Researcher: The binder covers a patch of strands, adjoining loops and one helix on a RusA family crossover junction endodeoxyribonuclease from Pseudomonadota.

The target sequence is: MAKARALTLILPFPPSMNSYWRHVGEKVLISEKGRAYRKAVIDCIWQVVGAKQFGDARVAVTLQLIPPDRRKRDIDNFNKALFDALSHAGIWNDDEQIDDLHVIKQPANKTAAMVRVVITDLAQIAV

The starting design, a 64-residue minibinder, is: MRELLDAMKENLGVAFTKAEEKEVFSYLEKFLKKKGYDEKKDYGKASDEMFIAITKVLQKKLNQ

Folding the sequences together gives this model.
Amino acid sequence: MAKARALTLILPFPPSMNSYWRHVGEKVLISEKGRAYRKAVIDCIWQVVGAKQFGDARVAVTLQLIPPDRRKRDIDNFNKALFDALSHAGIWNDDEQIDDLHVIKQPANKTAAMVRVVITDLAQIAV
Amino acid sequence: MRELLDAMKENLGVAFTKAEEKEVFSYLEKFLKKKGYDEKKDYGKASDEMFIAITKVLQKKLNQ
């Protein structure tokens, strides 16, 4: 049975890098907000990950960011927190596997801030 | 409940049939009752758990 070529995930809007990690002396540790985000990601995708895992495959990732308000946000401020949480959940082994990244900021939605993630196995596209 | 589902459907461009909406709302009502939430009093906390429950339904539909 062939593996699915693309996987769509619906996740809470990720925390910023500064919110995800804490600095304690010389150490960088995951914050409580970061731990909560990791758990939320697992809870959202648990059944989907069981059916579709990318292992060490090279992947393309599209992110559609729907923030909670219209505050100015750098488009790349959320990638590393999101990718850390996805690696932790087992969707892939390391975000180094991402060869093609497309990030889109969409209009804010206070009621349903979220990120849509589409992951595609590049081995099936090359040729 | 309906506000969150409608906002998420709009964000994703997803449409449900009337039968599908009934199934989703039945699931979400059972989920809230099992957790003991009162929509009037606990809307904020129930909203986080509702988000997760709704994503499970939407991801299933989007990945079919």

How do they meet?

Modeller: The binder's first helix lies against target Thr111, Ala112 and Met114, while its third runs along target residues 8 to 12 and reaches Asp43 and Cys44. These structures, and every gain, loss or unchanged result, are estimated by computation rather than measured. Each design mutates the template, meaning the best binder so far.

Researcher: In the first helix, Leu4 rests against target Thr111 and Ala112. What about arginine in place of Leu4?

Modeller: It comes out behind in the prediction. No reliable pose emerges, so I can only suggest that a long, charged side chain suits this spot less than leucine.

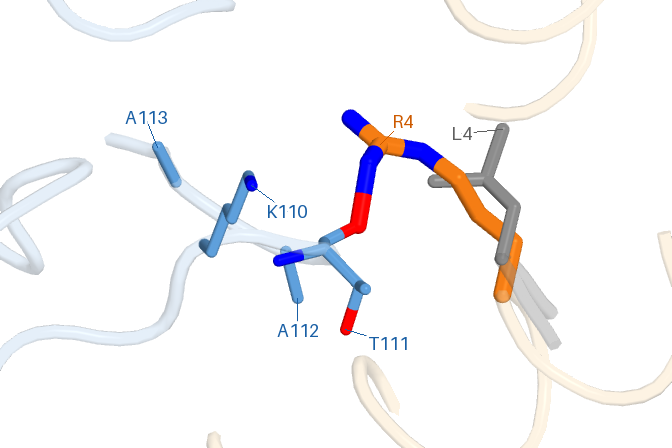
Arginine in place of Leu4 near target Thr111 and Ala112, with the old side chain gray, the new one orange and target residues blue. Here and below, any dashes link polar atoms that lie close in one sampled model; a bond that most other predictions lack is treated as absent in the text.

Researcher: Take lysine in place of Glu3 with arginine in place of Phe51. Glu3 grazes target Thr111, and Phe51, in the third helix, sits against target Leu11, Pro12 and Met114.

Modeller: The predicted effect is strongly negative, and the binder's placement is uncertain. Trading an aromatic ring for a charge on a nonpolar patch is the likely cause, though neither mutation is isolated.

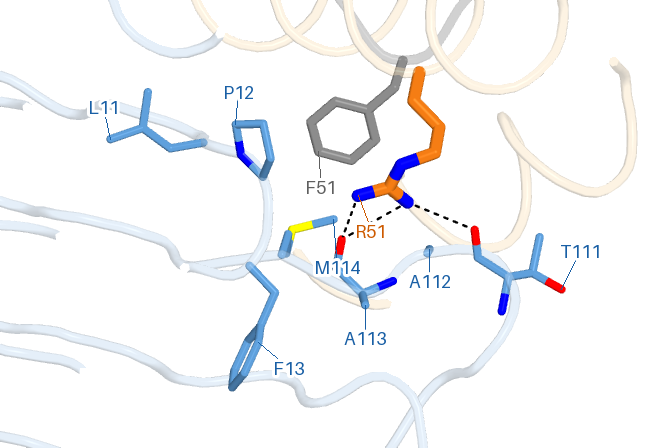
Arginine in place of Phe51, with target Leu11, Pro12 and Met114.

Researcher: And glycine in place of Leu12, a first-helix residue touching target Ile10, Met114 and Arg116?

Modeller: The prediction is about level, so the template stays. Gly12 hydrogen-bonds through its backbone to target Arg116, and binder Gln59 gains target Val48, perhaps offsetting the lost packing.

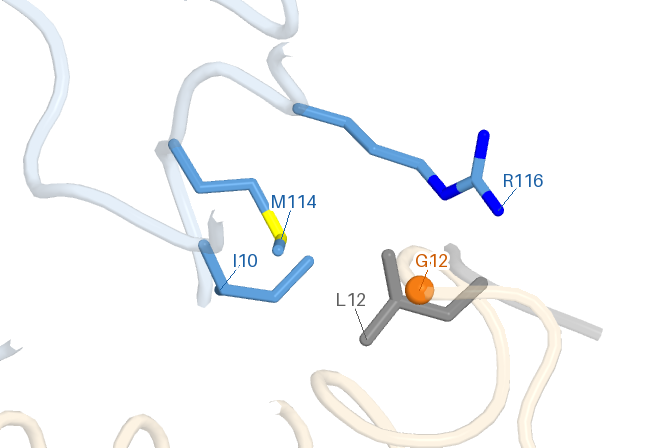
Glycine in place of Leu12, with target Ile10, Met114 and Arg116.

Researcher: Ala7, on the same helix, contacts target Thr111. What does methionine in place of Ala7 do?

Modeller: Its predicted effect is neutral. Methionine meets the same threonine, so its extra length apparently adds little.

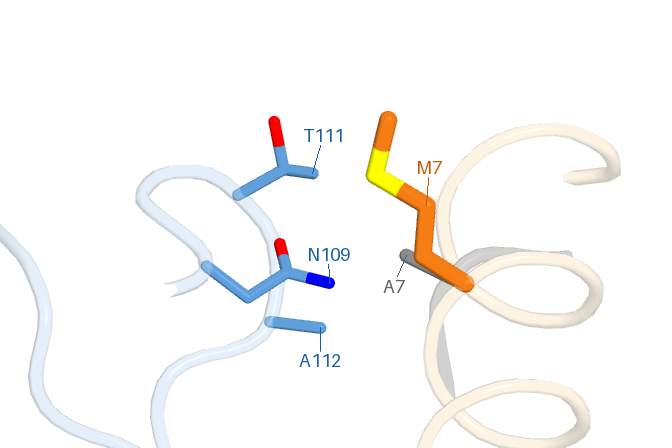
Methionine in place of Ala7, with target Asn109, Thr111 and Ala112.

Researcher: How about leucine in place of Glu3, which only brushes target Thr111?

Modeller: The prediction hardly moves. Leucine's contact is just as faint, suggesting that this peripheral position needs no negative charge.

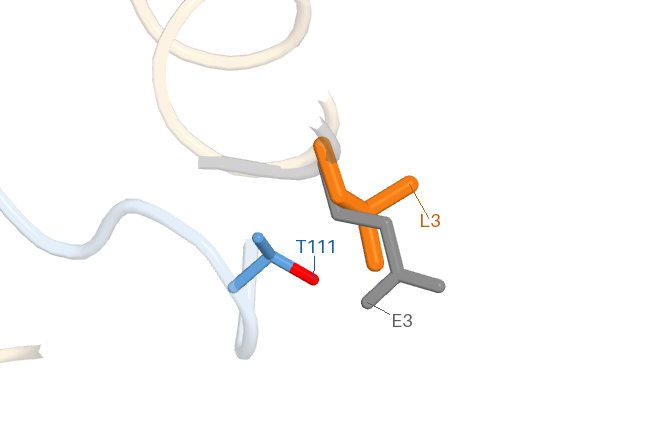
Leucine in place of Glu3, with target Thr111.

Researcher: Phe31, in the second helix, has no lasting target contact. What follows from leucine in place of Phe31?

Modeller: Essentially no predicted change, probably because leucine also stays clear of the target. The starting design remains the template.

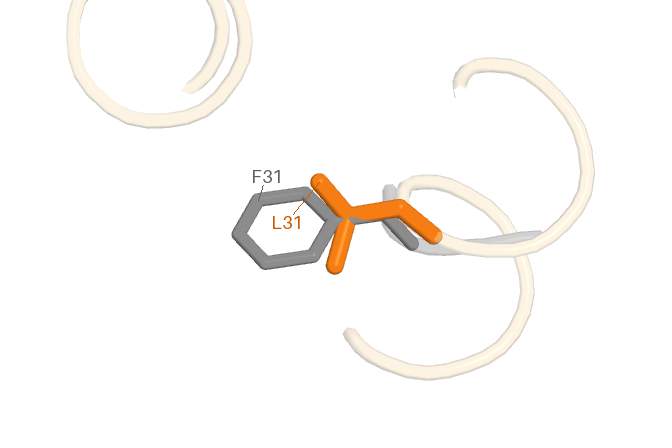
Leucine in place of Phe31, with no target residue close enough to draw.

Researcher: Ser47, in the third helix, also lacks a lasting contact. What about methionine in place of Ser47?

Modeller: That comes out ahead in the prediction and becomes the template. Met47 has no steady target contact to explain it. Elsewhere, binder Phe51 gains target Cys44 and binder Lys56 gains target Gln47 and Val48, while binder Ile52 loses target Cys44 and binder Gln59 loses target Ile10. The helix may settle differently.

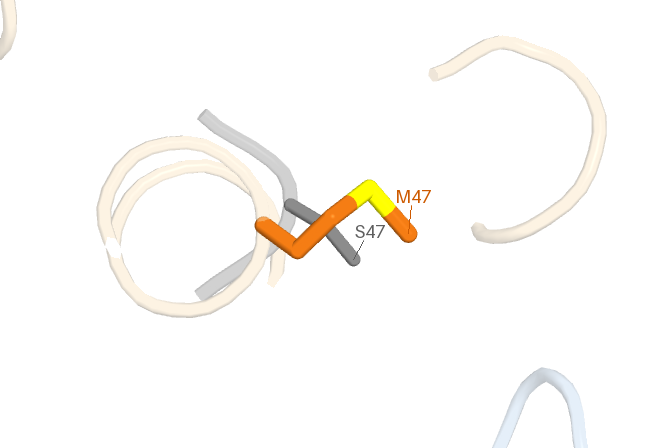
Methionine in place of Ser47, with no target residue near enough to show.

Researcher: On that helix, Ile52 touches target Asp43 and Leu58 touches target Ile10. How do serine in place of Ile52 and serine in place of Leu58 fare together?

Modeller: Their predicted effect is negative. Ser52 only skims target Asp43 and Cys44, and Ser58 holds no contact, although binder Gln59 regains target Ile10. Small polar side chains probably leave gaps, but I cannot apportion the loss.

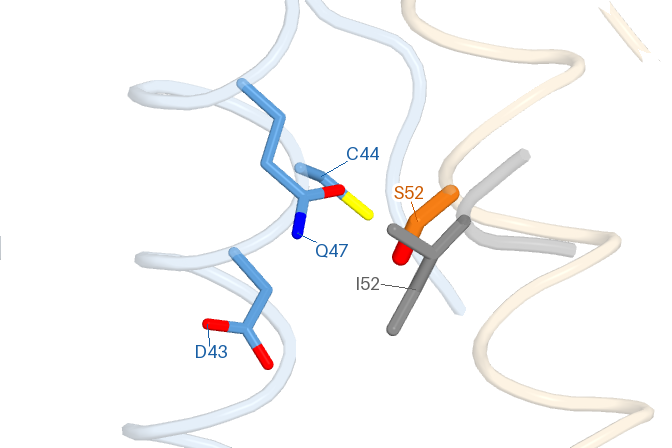
Serine in place of Ile52, with target Asp43, Cys44 and Gln47.

Researcher: Consider leucine in place of Lys56 with leucine in place of Gln59. Both old residues touch target Val48 from the third helix; Lys56 also hydrogen-bonds to the backbone of target Gln47, and Gln59 meets target Leu9.

Modeller: The pair comes out ahead in the prediction and joins Met47 in the template. Leu56 lies against target Cys44 and Trp46, and Leu59 against target Ile45, Gln47 and Val48. Nonpolar packing seems to suit this target helix, though either mutation could be responsible.

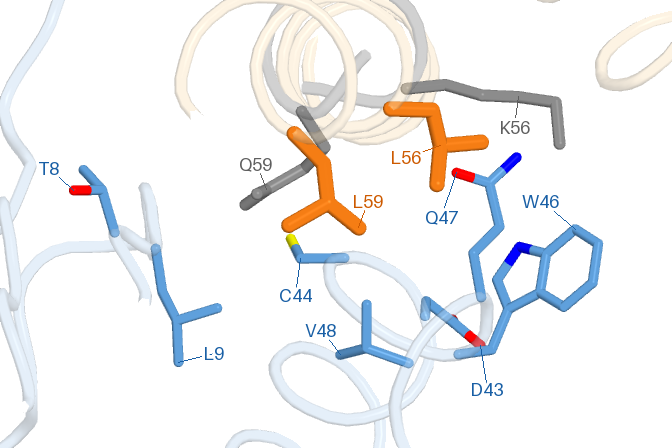
Leucines in place of Lys56 and Gln59, with target Cys44, Trp46, Gln47 and Val48.

Researcher: What of isoleucine in place of Val14, a loop residue without a stable target contact?

Modeller: It ties with the template in the prediction. Isoleucine finds no partner either, so its added carbon presumably goes unused.

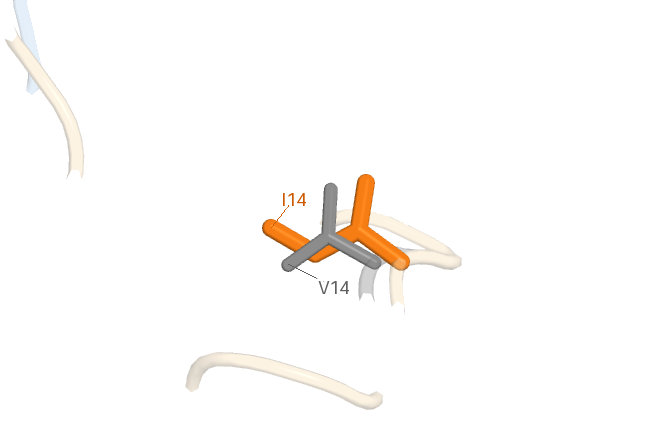
Isoleucine in place of Val14, with no target residue within drawing range.

Researcher: And glutamine in place of Ile52, which rests on target Asp43?

Modeller: That design comes out far behind in the prediction. Gln52 still meets Asp43, but binder Leu56 loses target Trp46, and binder Leu59 trades target Ile45 for Ile10. Isoleucine's compact, nonpolar shape may help seat the helix, though the contacts do not fully explain so large a drop.

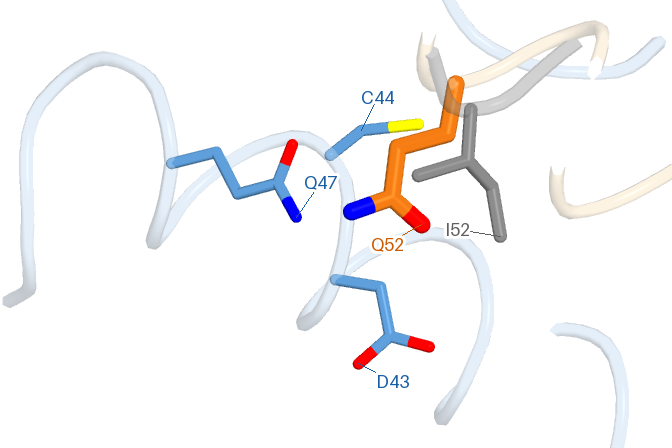
Glutamine in place of Ile52, with target Asp43, Cys44 and Gln47.

Researcher: Thr55, a turn along, touches target Ile10 and Cys44. What happens with asparagine in place of Thr55?

Modeller: The predicted effect is positive, and the template takes on Asn55. It hydrogen-bonds to the backbone of target Ile10, and the pose shifts. Binder Leu4, Met8 and Asn11 gain target Met114, Ile10 and Gln106 respectively. Binder Ala7 leaves target Thr111, and Asn11 loses its hydrogen bonds to target Asn109 and Ala112. The amide plausibly satisfies an exposed strand backbone, and the repacking may help too.

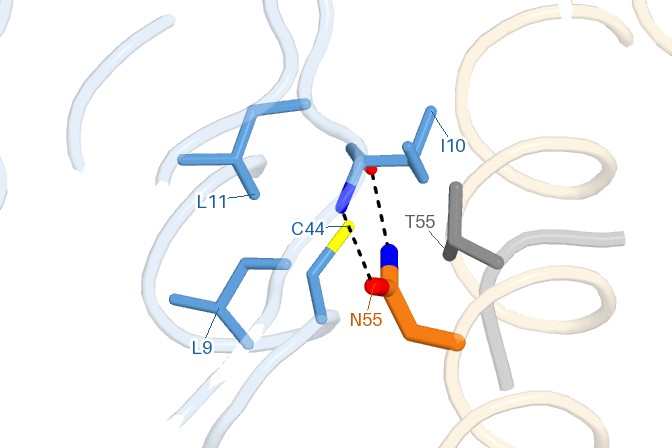
Asparagine in place of Thr55, with target Leu9, Ile10, Leu11 and Cys44.

Researcher: The binder's terminal Gln64 touches target Leu7 and Thr8. It hydrogen-bonds to the Thr8 backbone and, through its own backbone, to target Lys52. What about histidine in place of Gln64?

Modeller: Here the predicted effect is negative. His64 keeps no steady contact, and a few contacts change elsewhere. The ring probably cannot reproduce the reach and bonding of the flexible amide.

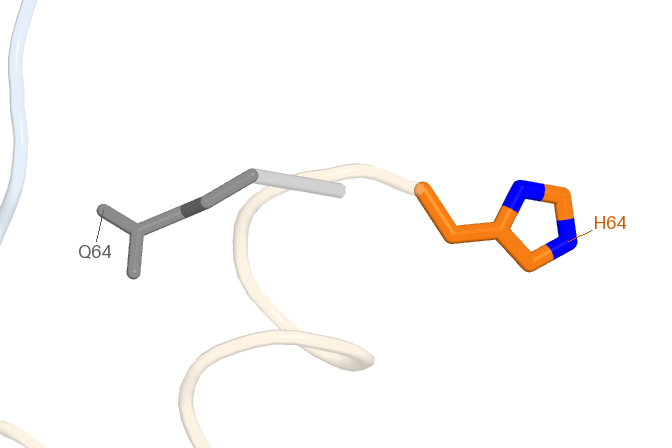
Histidine in place of binder Gln64, with the old binder laid onto the new pose and no target residue close enough to draw.

Researcher: In the first helix, Met8 lies against target Ile10 and Met114. How does isoleucine in place of Met8 compare?

Modeller: About equally in the prediction, so Met8 stays. Ile8 keeps both partners amid gains and losses elsewhere, suggesting that either nonpolar shape serves.

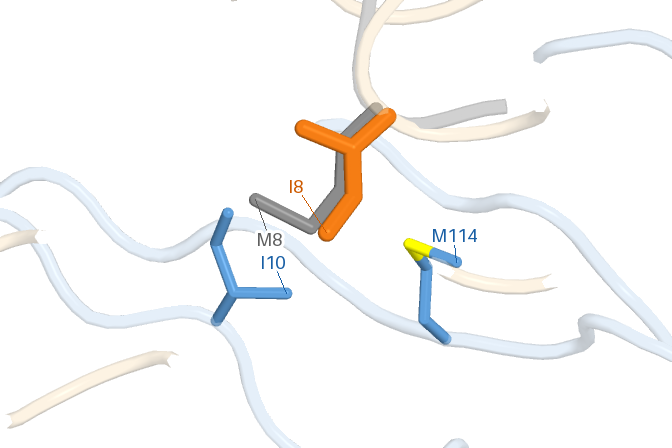
Isoleucine in place of Met8, with target Ile10 and Met114.

Researcher: And asparagine in place of Asp48, which grazes target Pro12 and Ala40 from the third helix?

Modeller: The predicted effect is neutral, leaving the template as it is. Asn48 makes the same glancing contacts, so the charge seems unimportant.

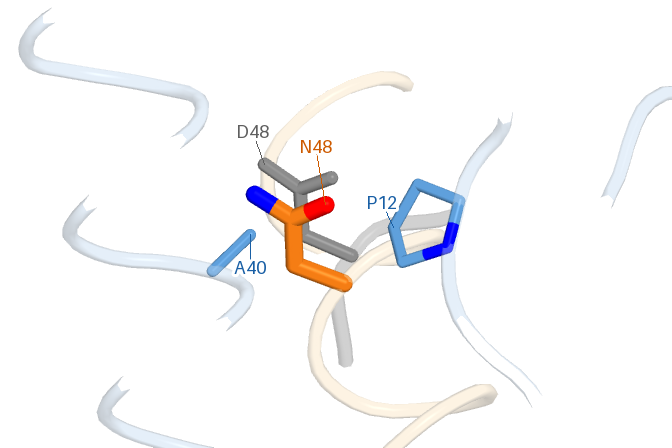
Asparagine in place of Asp48, with target Pro12 and Ala40.

Researcher: Ile52 now touches target Asp43 and Cys44, while Leu56 just brushes target Gln47. What about tyrosine in place of Ile52 with glycine in place of Leu56?

Modeller: Together they come out far behind in the prediction. Tyr52 keeps both partners, and the Gly56 backbone hydrogen-bonds to target Gln47. The pose shifts, undoing the first-helix contact changes that came with Asn55. Tyrosine may be too bulky, or glycine may loosen the helix; the two cannot be separated.

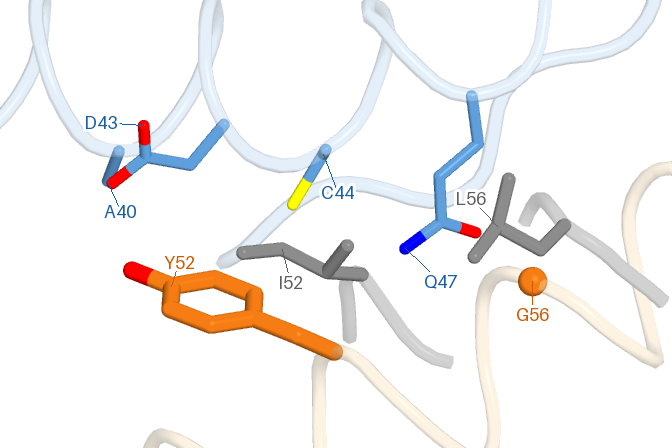
Tyrosine in place of Ile52 and glycine in place of Leu56, with target Ala40, Asp43, Cys44 and Gln47.

Researcher: Which design is best overall?

Modeller: The one carrying Met47, Asn55, Leu56 and Leu59, which comes out far ahead of the start and has a confidently predicted interface.

Its sequence is: MRELLDAMKENLGVAFTKAEEKEVFSYLEKFLKKKGYDEKKDYGKAMDEMFIAINLVLLKKLNQ

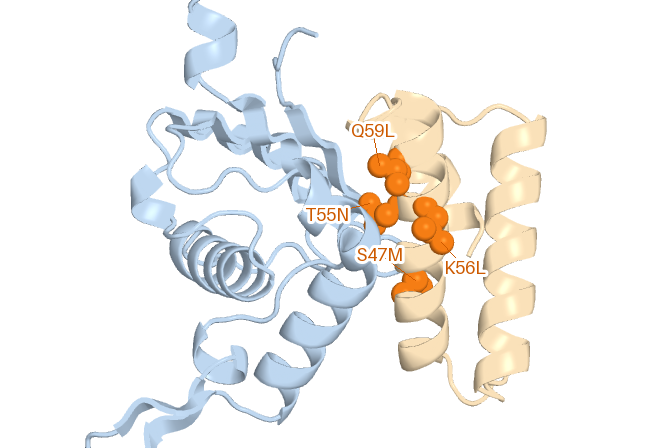
The final complex, with the target pale blue, the binder pale orange and side chains that differ from the start as orange spheres.

Researcher: What does this target want from a binder?

Modeller: The predictions favor nonpolar cover around target Ile10 and Met114, supplied by binder Leu4, Met8, Phe51 and Ile54, with Leu58 and Leu62 continuing to target Thr8. Binder Leu12 packs here too, although glycine is tolerated there in the starting design. They also favor amides at binder positions 55 and 64, bonding to the backbone of target Ile10 and Thr8.

Facing the target helix, they prefer isoleucine at binder position 52 and leucines at 56 and 59, the leucines judged only as a pair. Binder Met47 appears to help indirectly. They disfavor arginine at 4, glutamine at 52 and histidine at 64. On the weaker evidence of paired mutations, they also argue against arginine at 51, serine or tyrosine at 52, glycine at 56 and serine at 58.